# Interface substitutions in an antibody Fv designed against a Campylobacter XRE-family regulator

The target was an XRE-family transcriptional regulator from Campylobacter.

Target sequence: MPGINYKDVLKEQLKDEEFKKEYDTLKDEFDLLNGLLKARNEANLTQASLAAKMGIKQSAVARIESGKLDIKYSTILSYLNACGKKIAII

Starting Fv: VH: EVQLVQSGAEVKKPGASVKVSCKASGYTFTDDAMHWVRQAPGQGLEWIGYILPFDGEATYRRKFQGRVTMTADTSTSTVYMELSSLRSEDTAVYYCARIDTTIMVLDYWGQGTLVTVSS VL: DVQVTQSPSSLSASVGDRVTITCRSSQSIKDLDGDDTLSWYLHKPGKAPQLLIYEASNRASGVPDRFSGSGSGTDFTLTISSLQPEDFATYYCQQRLGDLLTFGQGTKVEIK

This is the structural model for those sequences.
Amino acid sequence: MPGINYKDVLKEQLKDEEFKKEYDTLKDEFDLLNGLLKARNEANLTQASLAAKMGIKQSAVARIESGKLDIKYSTILSYLNACGKKIAII
Amino acid sequence: EVQLVQSGAEVKKPGASVKVSCKASGYTFTDDAMHWVRQAPGQGLEWIGYILPFDGEATYRRKFQGRVTMTADTSTSTVYMELSSLRSEDTAVYYCARIDTTIMVLDYWGQGTLVTVSS
Amino acid sequence: DVQVTQSPSSLSASVGDRVTITCRSSQSIKDLDGDDTLSWYLHKPGKAPQLLIYEASNRASGVPDRFSGSGSGTDFTLTISSLQPEDFATYYCQQRLGDLLTFGQGTKVEIK
């Protein structure tokens, strides 16, 4: 009778955990980006008017919203402050 | 076409206030900041500050904090700069200029408003 | 606060001369794209200032190619390769730190 190979089952479970970890990391990044876009929309700001408020180019606002990594904390804070939002740790 | 049209020349006595207007046309008024710059006779250009018309928030150079107030009226696409407690050294030509957020430069300027403060 | 110093304060020149004006910023200021935030303006009595150069070296639309900007960091130069009668004016450099602007004291270019 063919038996179940527990090594193969463990390998699949570890693969699922690796996929879950990568998925959760990407989700956190998307949630941050959606939060930024929501903040701007709720403030009724265009990319141009937010850029004016932040004192940066409109293209820099677009780049922040594009999801590129390595955005400085101070830039994210300036973005949210310009939208009238604050960061909270929950 | 972008145009910035300022109110006419003013003559004021020391201690009075002056309010200069700048009417904008040819672009989305609420998308760009409006800056104010002055030049006293024999002097260079001096930045005063700016206003964001979309929410009326303004930032002033420290030297002018407490004497200058900027406001915007989005229904008429007009910004105002009021300078109080005038002194003779406030005699200058006052310019409004918009910031172009594509490259962050003062690309369009008003024609200027001469304010003369004399005793 | 950013301080911006121009040199010279004034100069006398003839039509056809090469004119060089320098601008020194108290600190190196770049935007998020890594571009210097220094601009040059021309100003004539009775007229509004006119943008000449932005981001240290880019000529604004409609500005003649005899005008050029160079430099980076803290040291910047405006060059007029062959001075024309309409170029007698006062020239200003202007530094931007975020939303804050600072003008140099100006350089008056007079006819010799």

No binding was measured in this work; every structure and outcome is a computed prediction.

## CDR-H3 and the VL loops around target Gly55

The first design combined VH M104Q + VL L32D (numbered sequentially along each chain). VH Met104 had rested against target Gly55, Ile56 and Lys57, while VL Leu32 contacted target Ile56 and Ala60 and hydrogen-bonded through its backbone to Arg63. The variant showed poorer predicted binding than the starting Fv, which remained the current lead. It could not be placed reliably on the target. Losing two hydrophobic neighbours of target Ile56 was a plausible cause, although their effects were not separated.

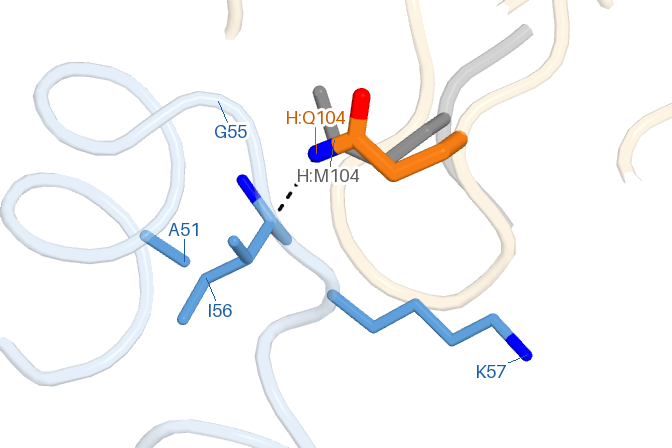
VH M104Q, with the old side chain in gray, the new one in orange, and target Ala51, Gly55, Ile56 and Lys57 in blue. Only one of the repeated predictions is pictured each time, with dashes for its possible hydrogen bonds; the text counts only contacts that most of the models share.

VH M104E + VL D99M replaced the same methionine together with VL Asp99, which only grazed target Gly55. With this pair, predicted binding weakened sharply. No dependable binding geometry emerged. A carboxylate may have been poorly suited to the surface that methionine had covered, but neither substitution was tested alone.

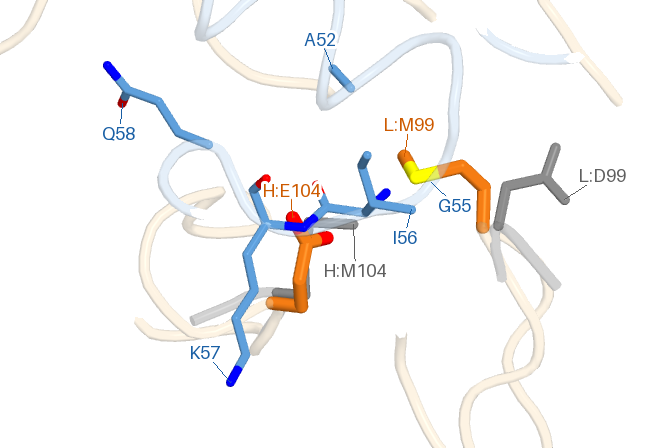
VH M104E + VL D99M beside target Ala52, Gly55, Ile56, Lys57 and Gln58.

VL D99L changed only the aspartate at the edge of target Gly55. The predicted binding verdict was a large improvement, and this design became the current lead. VL Leu99 packed against target Gly55, and VH Thr101 gained a contact with target Ala51. Glycine leaves the backbone exposed, and leucine probably covered that surface without the cost of stripping water from a charged group.

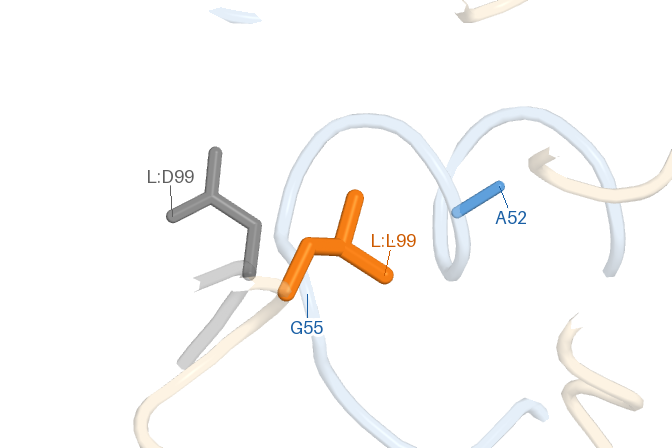
VL D99L beside target Ala52 and Gly55.

## CDR-H2 at target Ala52 and Lys53

VH L52Q put an amide in place of a leucine that lay against target Ala52 and Lys53. The variant showed poorer modelled binding than the current lead. VH Gln52 still touched target Lys53 and hydrogen-bonded to the Ala52 backbone, but the salt bridge from VH Glu57 to target Lys53 disappeared. The new bond apparently did not repay the loss of that ion pair and of leucine's nonpolar surface.

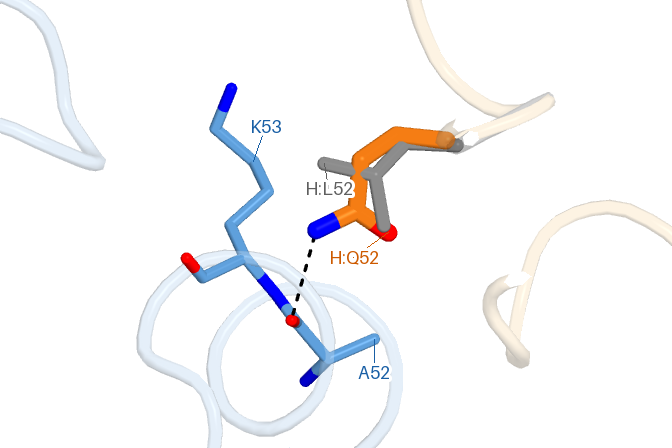
VH L52Q beside target Ala52 and Lys53.

VH L52E introduced a negative charge where the leucine met those same two residues. With this substitution, predicted binding weakened greatly. VH Glu52 contacted target Lys53 and hydrogen-bonded to its backbone, but formed no salt bridge with it. Together, the two designs suggested that this position favoured hydrophobic packing, with VH Asp55 and Glu57 already answering the lysine's charge. VH Leu52 was retained.

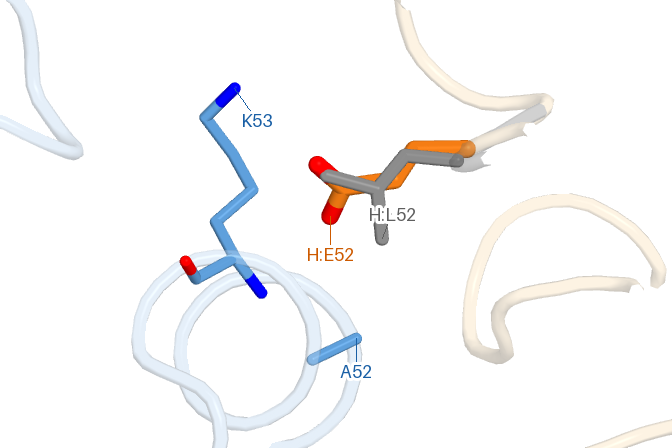
VH L52E beside target Ala52 and Lys53.

## The loops enclosing target Gly55 to Lys57

VH M104Q + VL D31Y altered the methionine spanning target Gly55 to Lys57 and an aspartate salt-bridged to that lysine. The computed verdict was worsened binding. VH Gln104 touched target Gly55 and Ile56 and hydrogen-bonded to the Ile56 backbone, but no longer contacted Lys57. VL Tyr31 lay against target Gly55 and Ile56 and bonded to the Met54 backbone, and VL Leu32 reached target Ser74. However, the VL Asp31 salt bridge was gone, as were those from VL Asp33 to target Lys57 and Arg63. Disruption of this charged network probably outweighed the gains.

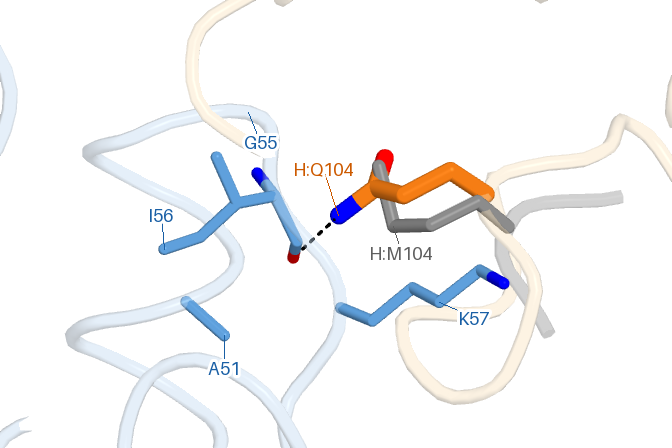
VH M104Q beside target Ala51, Gly55, Ile56 and Lys57.

VL L99P exchanged the leucine covering target Gly55 for proline. This variant showed poorer predicted binding, and leucine was kept. VL Pro99 still met target Gly55, and VH Phe54 gained a contact with target Ser49, so the contacts did not explain the decline. Proline may have constrained the loop or offered less nonpolar cover.

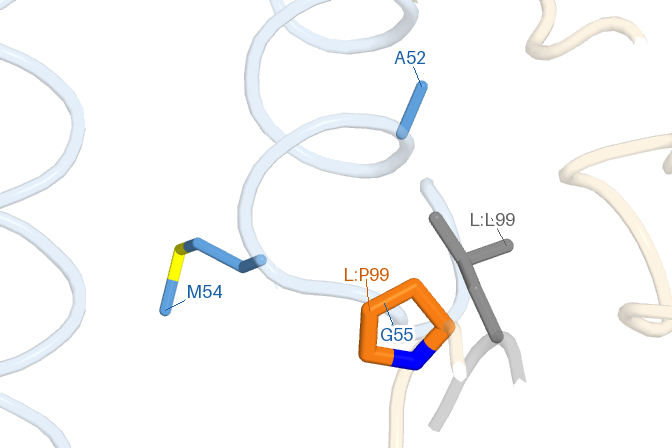
VL L99P beside target Ala52, Met54 and Gly55.

## The VH loops around target Ala52, and CDR-L1

VH D32E + VH M104D lengthened an acidic residue that brushed target Ala52 and placed another acid where methionine covered target Gly55 to Lys57. With both substitutions, predicted binding weakened markedly. The complex could not be modelled with confidence. The result echoed the design containing VH M104E and was consistent with a penalty for charge at that position, although each design had a second substitution.

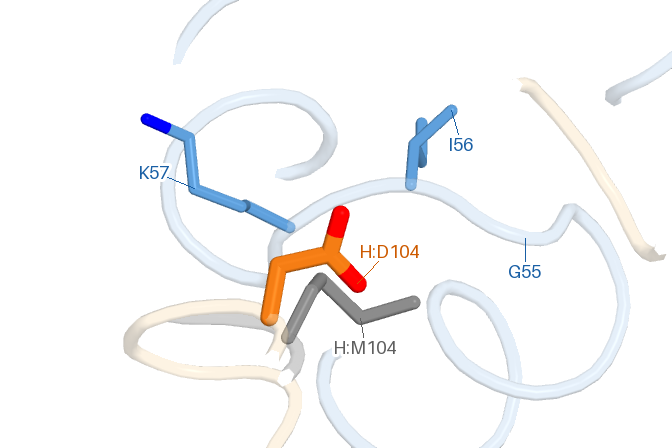
VH M104D beside target Gly55, Ile56 and Lys57.

VH A33F enlarged an alanine in marginal contact with target Ala52. The predicted verdict was much worse binding. No reliable pose was obtained, so the cause remained uncertain; the aromatic ring may have been too bulky for the space beside the target helix.

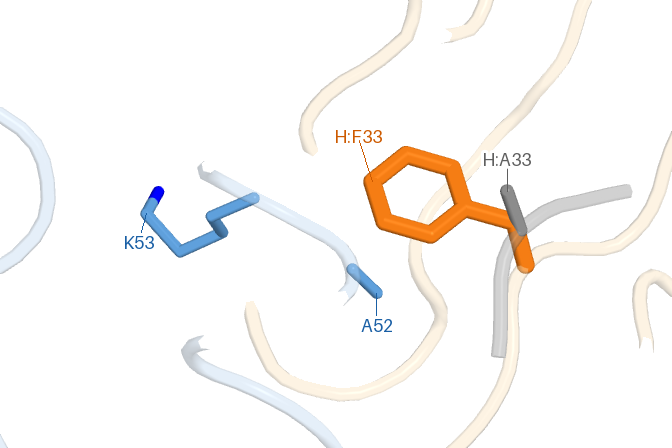
VH A33F beside target Ala52 and Lys53.

The next design carried VH T101W + VL L32I. VH Thr101 had sat against target Ala51 and Ala52 and shared a backbone-to-backbone hydrogen bond with target Gln58, while VL Leu32 touched target Ile56. The variant showed far poorer computed binding. Its position on the target was unresolved. Crowding by tryptophan at a site occupied by a small residue was a likely explanation, though not one this pair could establish.

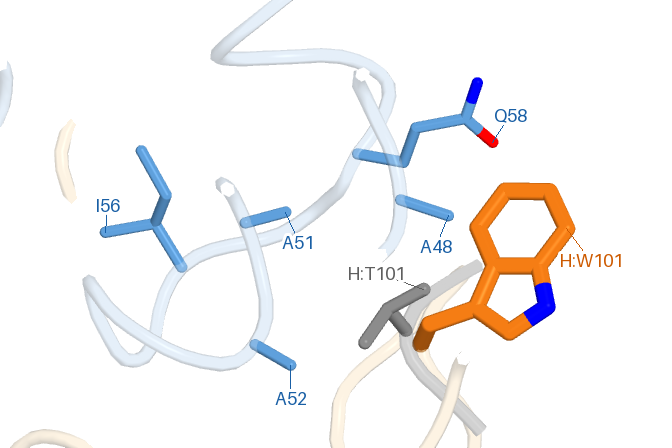
VH T101W beside target Ala48, Ala51, Ala52, Ile56 and Gln58.

VH F54G + VL L32I removed a ring that lay on target Asn44 and Leu45 and again reshaped the leucine next to target Ile56. With these substitutions, predicted binding held roughly steady, and the current lead was unchanged. VH Gly54 made no persistent contact, VL Ile32 touched target Ile56 and Ala60, and VH Thr101 lost its contact with target Ala51. Either both substitutions mattered little or their effects offset each other. The tolerance of isoleucine here also pointed to tryptophan as the main liability in the preceding design.

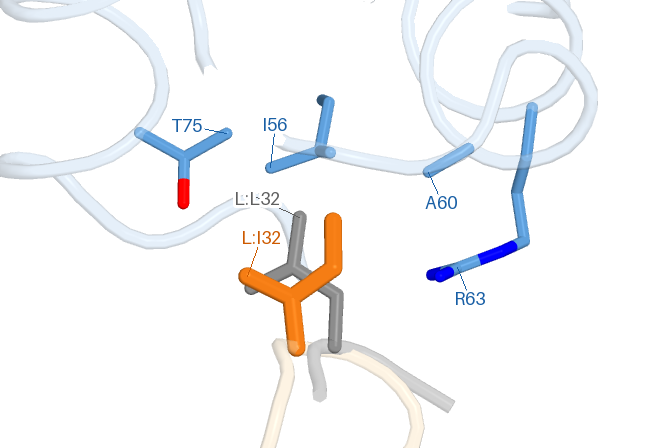
VL L32I beside target Ile56, Ala60, Arg63 and Thr75.

VH M104Y + VL D35E replaced the methionine over target Gly55 to Lys57 and extended an aspartate paired with that lysine. The verdict on modelled binding was a decline. VH Tyr104 preserved the methionine's contacts and added hydrogen bonds to the backbone of target Ala51 and Ile56, but VL Glu35 only skimmed target Lys57. The lost salt bridge may have been responsible, which would mean that side-chain length mattered as well as charge. A cost from tyrosine could not be excluded.

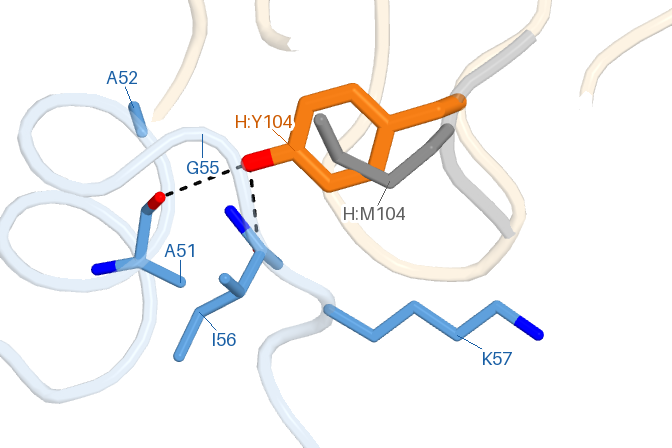
VH M104Y beside target Ala51, Ala52, Gly55, Ile56 and Lys57.

VH D32S + VL I29H changed two peripheral residues: VH Asp32 scarcely reached target Ala52, and VL Ile29 had no lasting contact with the target. The variant showed better predicted binding and became the current lead, carrying both substitutions forward with VL D99L. VH Ser32 remained marginal and VL His29 made no stable contact, so the contacts did not account for the gain. Removing an acid near the interface or subtly reshaping a loop might have helped, but neither substitution could be credited alone.

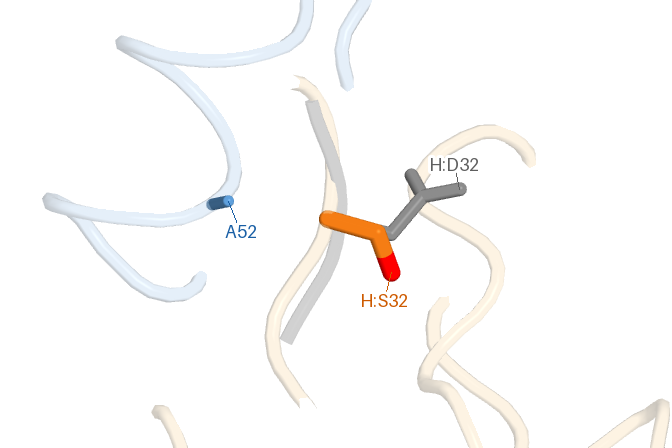
VH D32S beside target Ala52.

VH A33I + VH M104L enlarged the alanine bordering target Ala52 and put a branched side chain in place of the methionine along target Gly55 to Lys57. With this pair, predicted binding weakened relative to the current lead. VH Ile33 packed against target Ala52, and VH Phe54 reached target Ser49. VH Leu104 kept target Ile56 and Lys57 but lost Gly55, whose backbone also lost its hydrogen bond from VL Arg96. The looser hold on that glycine suggested that shape mattered even among hydrophobic residues, whichever substitution caused it.

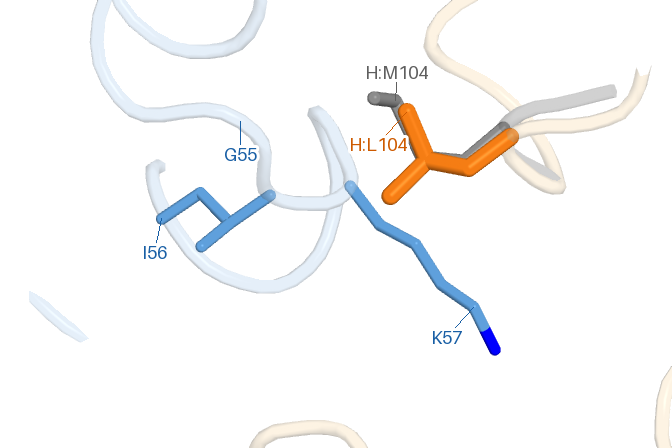
VH M104L beside target Gly55, Ile56 and Lys57.

VH T101S removed a methyl group from the threonine that contacted target Ala51 and Ala52 and bonded to the Gln58 backbone. The predicted verdict was worsened binding. VH Ser101 preserved the backbone hydrogen bond but lost both alanine contacts, implying that the methyl group supplied useful packing against the helix.

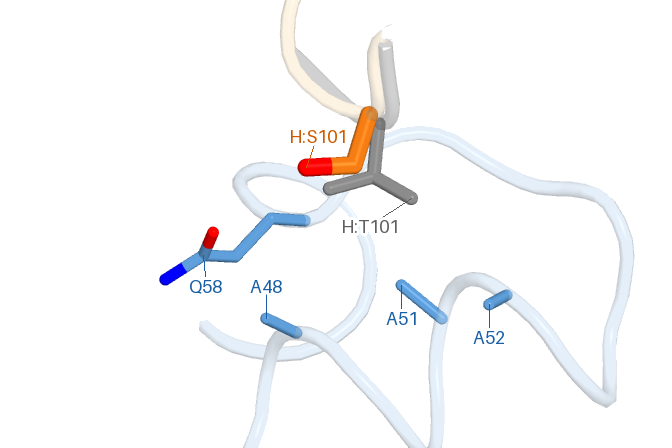
VH T101S beside target Ala48, Ala51, Ala52 and Gln58.

## The interface as a whole

The best design carried VH D32S + VL I29H + VL D99L. It was predicted to bind far better than the starting Fv, and its interface was modelled with moderate confidence.

Final Fv: VH: EVQLVQSGAEVKKPGASVKVSCKASGYTFTDSAMHWVRQAPGQGLEWIGYILPFDGEATYRRKFQGRVTMTADTSTSTVYMELSSLRSEDTAVYYCARIDTTIMVLDYWGQGTLVTVSS VL: DVQVTQSPSSLSASVGDRVTITCRSSQSHKDLDGDDTLSWYLHKPGKAPQLLIYEASNRASGVPDRFSGSGSGTDFTLTISSLQPEDFATYYCQQRLGLLLTFGQGTKVEIK

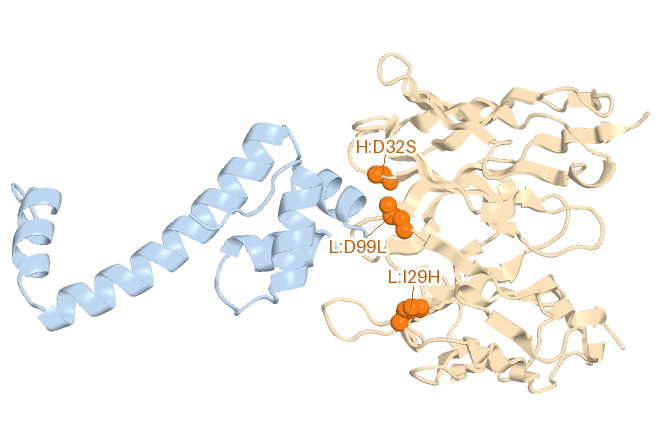
The final complex, with the target in pale blue, the Fv in pale orange and the side chains that differ from the start as orange spheres.

The predictions favoured closely fitted nonpolar cover over target Ala51, Ala52, Gly55 and Ile56. Single substitutions gave the clearest support to VL Leu99 on target Gly55, VH Leu52 on target Ala52 and Lys53, and VH Thr101 on the two alanines. Flexible VH Met104 also appeared preferable, although it was never replaced alone. VL position 32 accommodated leucine or, in one paired design, isoleucine beside target Ile56.

Around this core, the favoured designs matched the target's basic residues with acids: VL Asp31, Asp33, Asp35 and Glu55 at target Lys57, VL Asp33 at target Arg63, and VH Asp55 and Glu57 at target Lys53. They also kept hydrogen bonds from VH Asp31 to target Thr46 and from VL Arg96 to the target Gly55 backbone. At the periphery, VH Ser32 and VL His29 were favoured as a pair, while VH Phe54 seemed less essential.

The predictions argued against polar or acidic side chains at VH 52 and probably VH 104, aspartate or proline at VL 99, and bulky rings at VH 33 and probably VH 101. Extra hydrogen bonds to the target backbone did not improve predicted binding when they came at the expense of hydrophobic packing or salt bridges.